# Editing a nanobody against the ribonuclease VapC

The starting design is a 117-residue nanobody that lies across a mostly helical face of VapC, a bacterial ribonuclease. Its structures and all the outcomes below are computed, not measured.

Target sequence: MIFVDASALIAIITGEPGADLLADRLESDVDRLCSAMSVWETVAGLSRSYSFAPAAAQLHVERFRAALRLRLVVMGEVEMNLALEAYGRYGRGCHKAALNMGNCFAYGCARAHGARLLYLGEDFAQTDLAWAE

Starting nanobody: EVQLVESGGGLVQPGGSLRLSCAASGGIDDLSMMGWFRQAPGKEREFVAAIIWADGSTAYADSVKGRFTISADNSKNTAYLQMNSLKPEDTAVYYCAKRGVLRGPDWGQGTLVTVSS

The two are predicted to dock like this:
């Protein structure tokens, strides 16, 4: 079970360096999760980095979600409590990982479902959800 | 594996126009994004323009907006970059790229565009 962070989904859609490794990891498990926040952040990221209109970016992300069979999970009280725990432990001002709100909810969702966290970059690599082979 | 064949590069005067073409050997679908990147001497490769194959939505770097137009011909599996009002700072090797669902990008070999008097 893999929870896909926006950083990984953006990298996969755009083909950033490291995207092939993320694709290998994603292909290793057919049980794939995302959240409304991950989708929103992916659309916003494509809109800012490539100047796609938000509606065009949203349609493209929706096609990717369908093709990759990403199941959208609810962010409820359990996920909120785990995201707040992540903020206290790894948040900006508390830890070198310096997790923001979106990071903390990705962490919380992954922990709530017992999923591995798929990401690109340094933030999550400095947490207890760092990807291990 | 997709092969990308680029054409249309060359020498042009400032204010001139060129049209670049990128023909793909196959493997283009609704999840495909095709684009152009460029690399000037001593600089990193930078984004120029992209098109979403499914609906023709386009995006441009700020430096080329209003001057460059990306388009696609689905029947020929070909993307085009129309470059108008060319400036010396547009001088670079232009690379076509194709991005699929999980893999890529696939890159062309590059075509040199020189803008000089």
């Amino acid at each position: 079970m893999i929870f896909v962070d926006a950083s990984a989904l953006i990298a996969i859609i755009t083909g950033e360096p490291g995207a092939d490794l993320l694709a290998d990891r994603l292909e290793s498990d057919v049980d794939r999760l995302c959240s409304a926040m991950s989708v929103w952040e992916t659309v916003a990221g494509l809109s800012r980095s490539y100047s796609f209109a938000p509606a065009a970016a949203q349609l493209h992300v929706e096609r990717f979600r369908a093709a990759l069979r990403l199941r959208l999970v609810v962010m409820g009280e359990v996920e909120m409590n785990l995201a707040l725990e992540a903020y206290g432990r790894y948040g900006r001002g508390c830890h070198k990982a310096a997790l923001n709100m979106g990071n903390c909810f990705a962490y919380g969702c992954a922990r709530a479902h017992g999923a591995r966290l798929l990401y690109l970059g340094e933030d999550f690599a400095q947490t207890d959800l760092a990807w291990a082979e | 594996e997709v092969q990308l064949v680029e054409s249309g590069g060359g020498l042009v005067q400032p204010g001139g126009s060129l049209r670049l073409s990128c023909a793909a050997s196959g493997g283009i679908d609704d999840l495909s994004m095709m684009g152009w990147f460029r690399q000037a001497p001593g600089k990193e490769r930078e984004f120029v323009a992209a098109i979403i194959w499914a609906d023709g939505s386009t995006a441009y770097a700020d430096s080329v907006k209003g001057r460059f137009t990306i388009s696609a011909d689905n029947s020929k599996n070909t993307a085009y970059l129309q470059m108008n009002s060319l400036k010396p700072e547009d001088t670079a090797v232009y690379y076509c790229a194709k991005r699929g669902v999980l893999r890529g990008p696939d890159w062309g070999q590059g075509t040199l565009v020189t803008v000089s008097s």

Residues are numbered sequentially along each chain, not by an antibody scheme.

CDR3 covers one side of the site. Its R99 hydrogen-bonds to the backbone of target I12 and lies against T14 and G15, with binder P105 also resting on G15. Binder R103 forms salt bridges with target D24 and E27 and a hydrogen bond to the backbone of D20. Beside it, binder V101 and L102 cover a largely nonpolar surface that includes target A23, F64 and L68.

From CDR1, L31 leans on target R63, F64 and A67. In CDR2, A54 touches that same arginine, D55 pairs with its charge, and I52 sits against target F52 and H60. Binder M33 and A59 also meet F52, while the framework's F47 meets target Y50.

Each round makes one edit to the reference, meaning the best design so far.

## Round 1: D55E

D55E is predicted to be detrimental to binding, relative to the starting design. The aspartate forms a salt bridge with target R63, whereas the glutamate lies against target L59 instead. Binder A54 also loses R63, and L31 loses target A67. The charge is the same, so the problem is probably reach: an extra methylene carries the carboxylate past its partner. D55 stays.

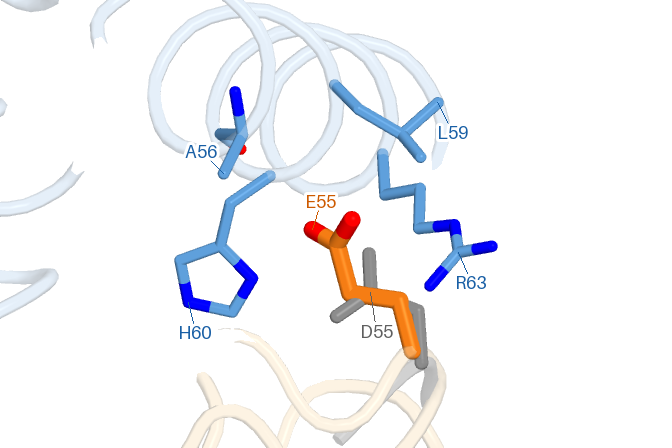
D55E near target L59 and R63, with the old side chain in gray, the new one in orange and target residues in blue. Here and below, any dashes link polar atoms that lie close in one sampled model; the discussion ignores those that don't recur across predictions.

## Round 2: V101I

Following V101I, the modelled complex is about as stable as before. Isoleucine touches target F64 and L68, just as valine does. Both are hydrophobic and branched at the beta carbon, and the added carbon finds no new partner. The reference keeps valine.

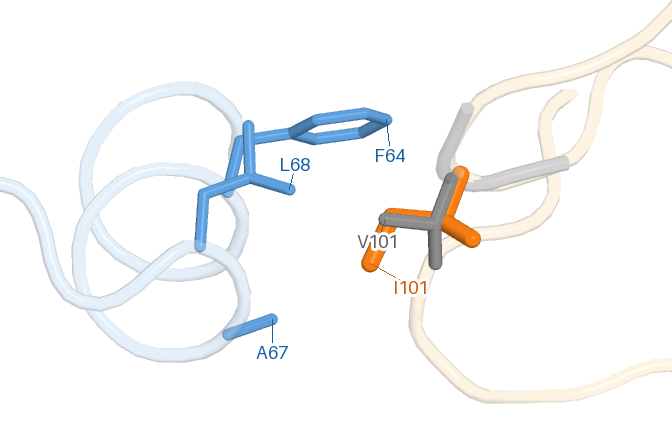
V101I beside target F64, A67 and L68.

## Round 3: D30Y

Predicted affinity after D30Y is essentially unchanged. Aspartate and tyrosine alike only graze target R63, so this CDR1 position seems to contribute little through either charge or bulk. Next door, binder L31 loses contact with target F64 and A67 at no evident cost, which warns against reading too much into any one contact. The edit is not kept.

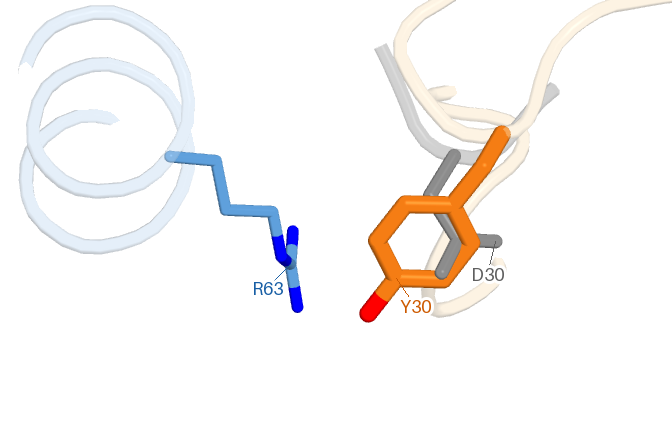
D30Y with target R63.

## Round 4: I52M

I52M is expected to weaken binding. The binder's isoleucine sits against the rings of target F52 and H60, but with methionine the nanobody cannot be placed reliably, so there are no new contacts to interpret. A flexible, unbranched chain may simply be a poor substitute for isoleucine's compact shape. I52 is retained.

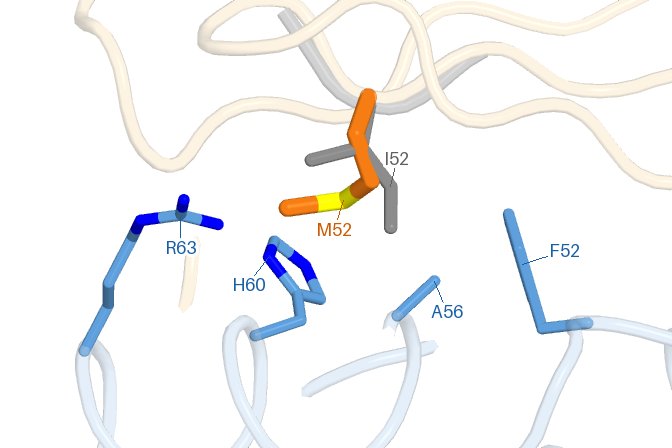
I52M laid onto the earlier design's pose, with target F52, A56, H60 and R63.

## Round 5: I52V

With I52V, the complex is predicted to be less stable. Valine keeps the beta branch and gives up just one carbon, yet the pose again becomes uncertain. Taken with methionine, this suggests that the space by target F52 and H60 calls for both the size and the shape of isoleucine, though neither variant shows what goes amiss. The reference is unchanged.

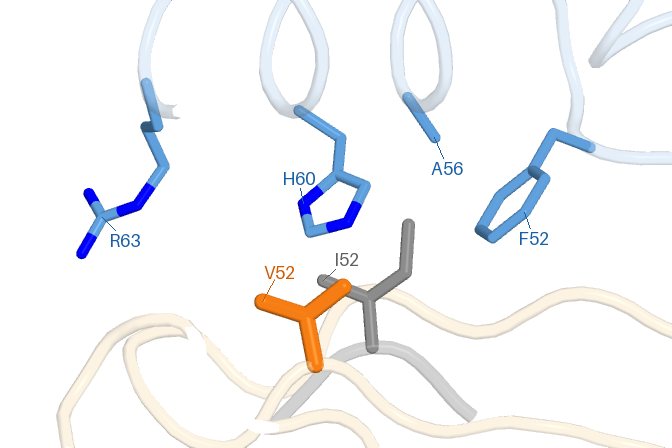
I52V near target F52, A56, H60 and R63.

## Round 6: R99K

Computed affinity following R99K comes out higher. Lysine preserves the hydrogen bond to the backbone of target I12 and the contacts with T14 and G15, and it also reaches I13. Backbone carbonyls at the end of a helix are good partners for a positive group. Lysine's small ammonium tip plausibly fits here more closely than arginine's broad guanidinium. The K99 design becomes the reference.

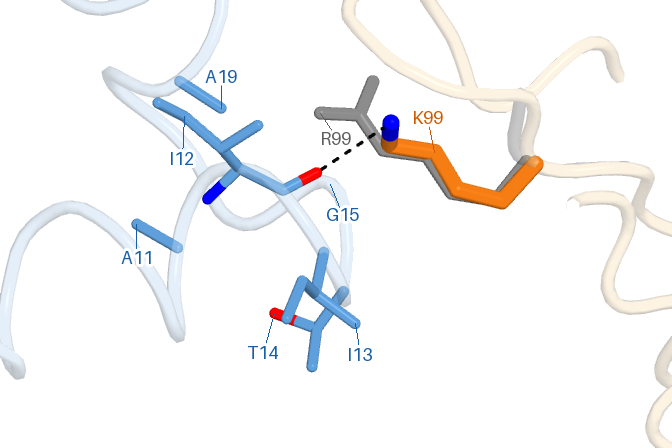
R99K beside target I12, I13, T14 and G15.

## Round 7: G56R

G56R is expected to be neutral for binding, relative to the new reference. Neither the glycine nor the arginine at this CDR2 position makes a lasting contact with VapC. The long, charged side chain appears to be accommodated without having anything to pair with, and it is not carried forward.

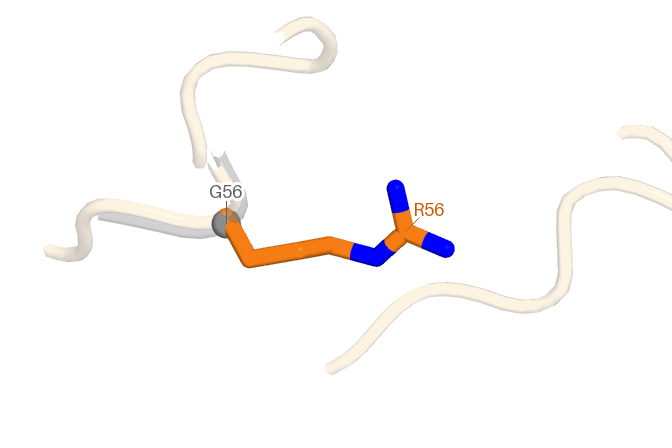
G56R, with no target residue close enough to be drawn.

## Round 8: G104P

The predicted complex loses stability with G104P. The glycine only brushes target G15 and D20. Proline makes fuller contact with D20, but the neighboring binder R103 loses its hydrogen bond to the D20 backbone and its salt bridge with D24. Restricting the loop here probably moves that arginine out of position, which the new contact does not repay. G104 stays.

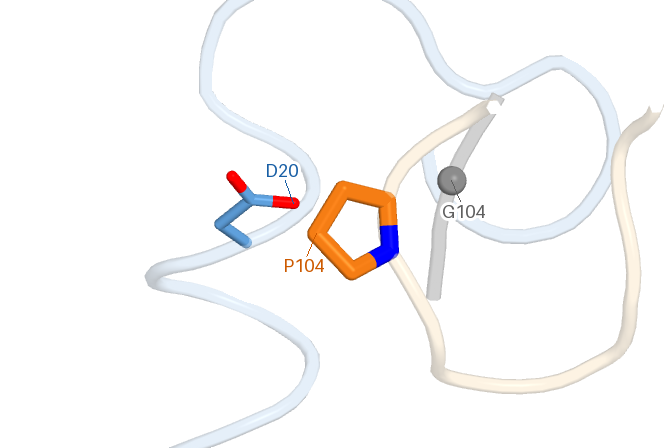
G104P next to target D20.

## Round 9: G104F

Predicted affinity after G104F is much lower. The ring settles against target G15, which glycine hardly touched, and the effects spread across the interface. Binder K99 loses target T14, L31 loses F64, and A54 loses R63. In exchange, the backbone of binder Y60 hydrogen-bonds to target S51, and binder V101 reaches A67.

Both replacements at 104 gain a local contact and disturb others. I infer that the loop needs glycine's small size or its backbone freedom, and the reference keeps it.

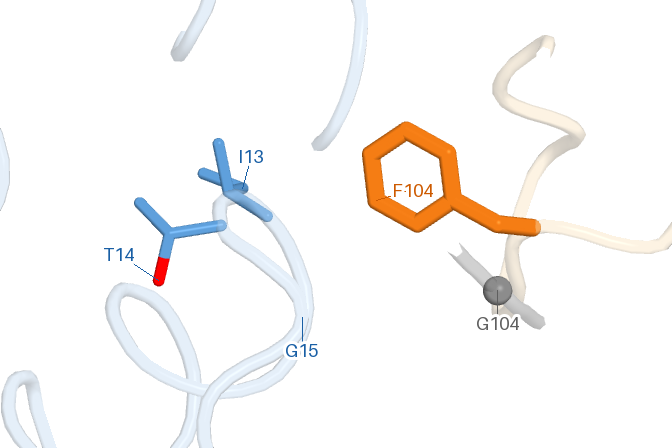
G104F beside target I13, T14 and G15.

## Round 10: L31D

L31D is predicted to be detrimental to binding. Leucine lies across target R63, F64 and A67, while aspartate holds no stable contact, even with that arginine nearby. The nanobody shifts on the target: V101 picks up A67, but binder I52 leaves target F52 and H60, and A54 leaves R63. A short, charged side chain is presumably ill suited to covering this mostly nonpolar patch. L31 is retained.

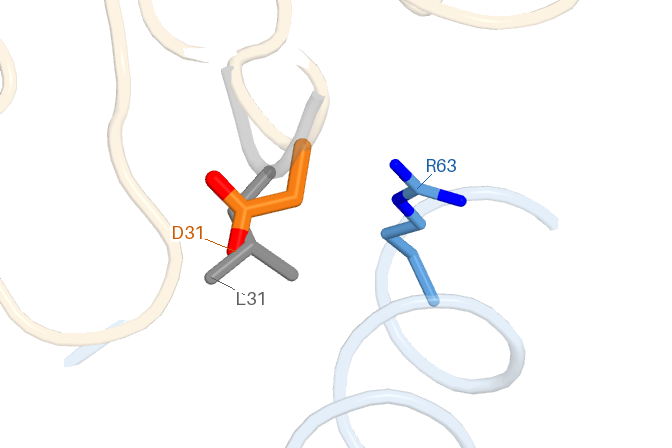
L31D near target R63, with the old binder laid onto the new pose.

## Round 11: L31M

Following L31M, the computed stability of the complex is about the same. Methionine takes over leucine's contacts with target R63, F64 and A67, and binder V101 also reaches A67. Unlike position 52, this site seems to accept another hydrophobic residue of similar size. With no clear gain, leucine stays.

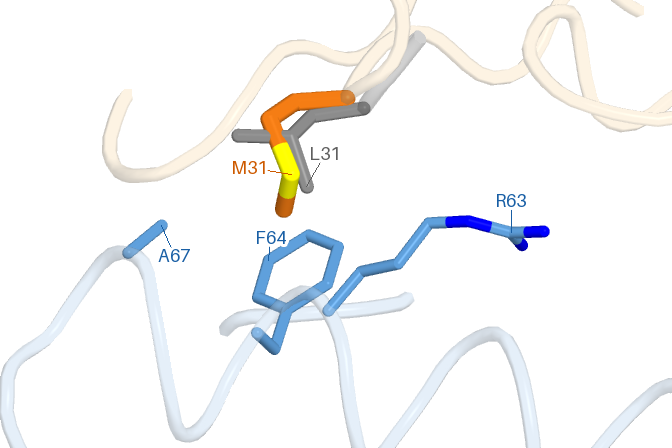
L31M against target R63, F64 and A67.

## Round 12: G100P

Modelled affinity is little changed by G100P. Proline, like glycine, only skims target F64. Elsewhere, binder D55 adds close contact with target R63, L31 loses F64, and R103 loses its hydrogen bond to the D20 backbone. These changes may offset one another or just be minor. Proline is tolerated here, as it is not at 104, but the edit is not adopted.

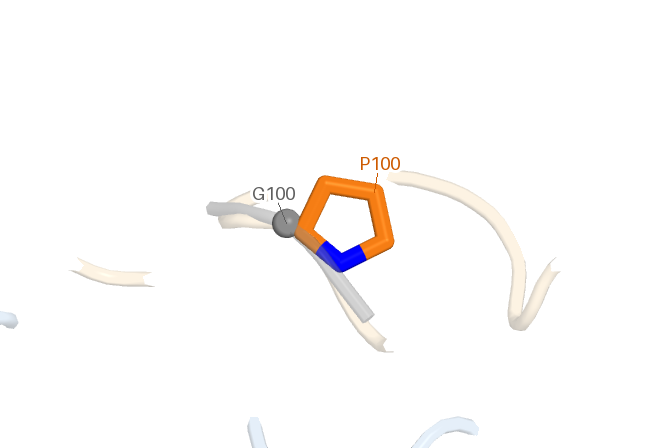
G100P, shown without target residues because none is close enough.

## Round 13: L31R

With L31R, the nanobody is predicted to bind less well than the reference. Arginine retains contact with target R63 and A67 but not F64, while binder V101 gains A67. Losing F64 is unlikely to be the whole explanation, since D30Y and G100P lose that contact harmlessly. More probably, a positive charge is unwelcome on a nonpolar patch beside the target's own arginine. Both charges have now fared worse than leucine or methionine, and L31 stays.

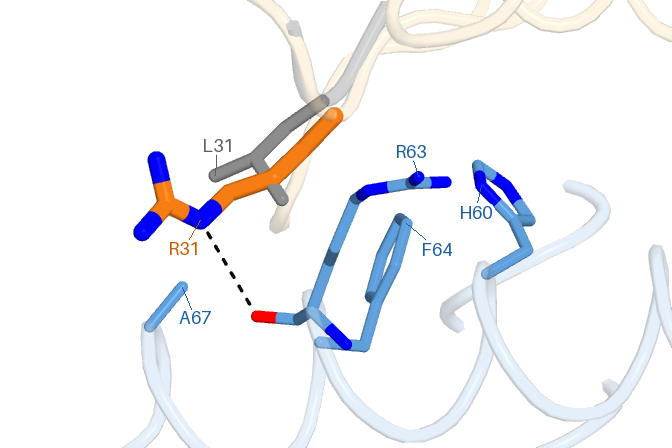
L31R with target H60, R63, F64 and A67.

## Round 14: K99P

K99P makes the predicted complex far less stable. Lysine hydrogen-bonds to the backbone of target I12 and lies along I13, T14 and G15, whereas the proline variant has no dependable pose. Proline has neither the reach nor a donor for that bond, and it may also distort the base of CDR3. Without a pose, these explanations cannot be separated. K99 is kept.

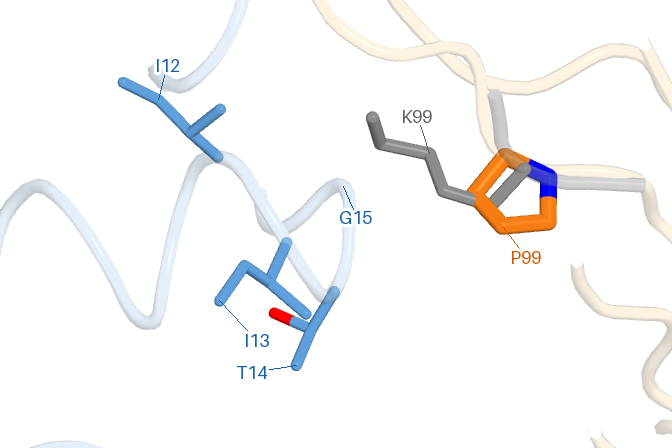
K99P laid onto the earlier design's pose, with target I12, I13, T14 and G15.

## Round 15: K99L

Expected affinity following K99L is lower. Leucine cannot make lysine's hydrogen bond to target I12 and only grazes I13, T14 and Y50. Binder V101 also loses target L68. Across the residues tried at 99, the long, positively charged donors do best, so hydrophobic bulk seems no replacement for the backbone interaction. Lysine remains.

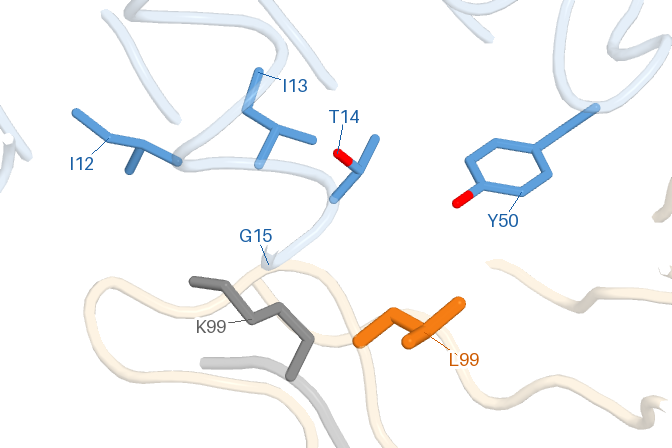
K99L near target I12, I13, T14, G15 and Y50.

## Round 16: V101L

V101L is predicted to be beneficial for binding. Leucine keeps valine's contacts with target F64 and L68 and adds A67. Its branch lies one carbon farther from the backbone, which plausibly lets it cover more of this helix face. Valine itself reaches A67 in several earlier variants that show no gain, so the overall fit probably matters more than that contact alone. The design with K99 and L101 becomes the reference.

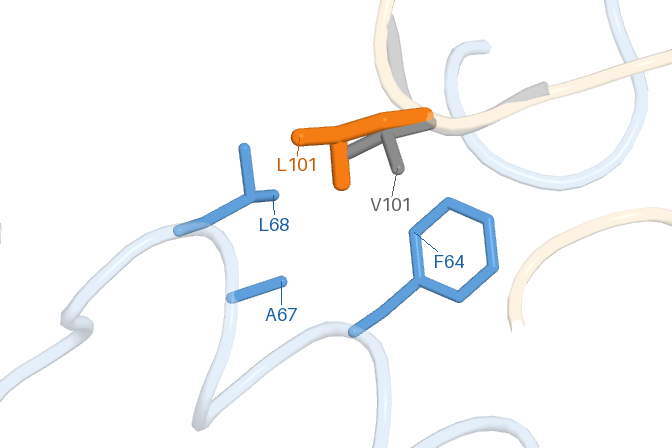
V101L against target F64, A67 and L68.

## Round 17: L101I

Following L101I, the modelled complex is less stable. Isoleucine touches target F64 and L68 but gives up A67, and binder L31 loses A67 as well. This agrees with round 2, where isoleucine did no better than valine. Since leucine and isoleucine are isomers, the difference points to where the chain branches. L101 stays.

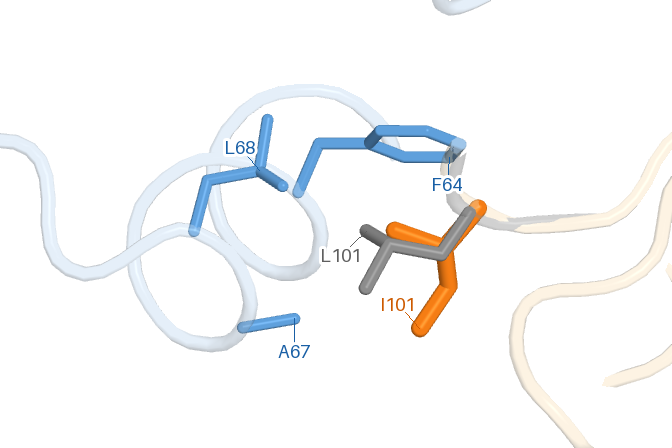
L101I beside target F64, A67 and L68.

## The final design

The best design carries R99K and V101L, both in CDR3. It is predicted to bind far better than the starting nanobody, and its interface is modelled with confidence.

Final nanobody: EVQLVESGGGLVQPGGSLRLSCAASGGIDDLSMMGWFRQAPGKEREFVAAIIWADGSTAYADSVKGRFTISADNSKNTAYLQMNSLKPEDTAVYYCAKKGLLRGPDWGQGTLVTVSS

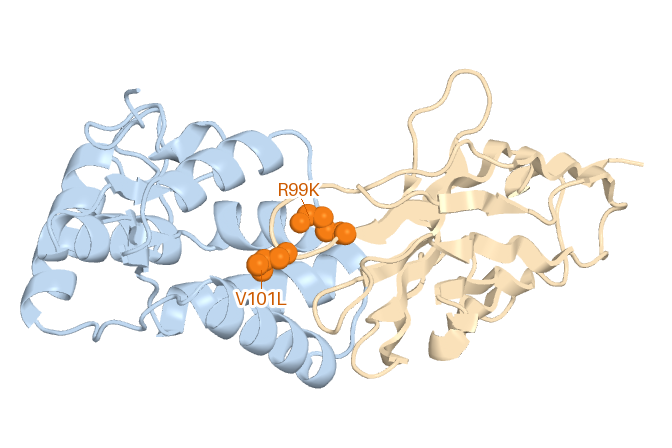
The whole final complex, with VapC in pale blue, the nanobody in pale orange and the side chains changed by R99K and V101L as orange spheres.

## What VapC wants from a binder

The predictions favor a long, positive hydrogen-bond donor at binder position 99, directed at the backbone of target I12, with lysine ahead of arginine. Over target F64, A67 and L68 they favor hydrophobic cover: leucine at 101, and leucine or methionine at 31. Binder position 52 does best with isoleucine against target F52 and H60, and position 55 with aspartate, whose length suits the salt bridge to target R63.

Glycine is favored at binder 104, next to the R103 that engages target D20, D24 and E27. That arginine remains in the final interface, as do binder M33, F47, A54, A59, L102 and P105, but none was edited, so their preferences are untested. Binder positions 30, 56 and 100 each tolerate the one replacement tried, without benefit.

The predictions argue against a charge at 31, methionine or valine at 52, glutamate at 55, leucine or proline at 99, and proline or an aromatic ring at 104. At 101, beta-branched residues fall short of leucine. On this surface, both predicted gains come from keeping a residue's chemistry and adjusting its shape, although equally conservative edits at 52 and 55 are predicted to weaken binding.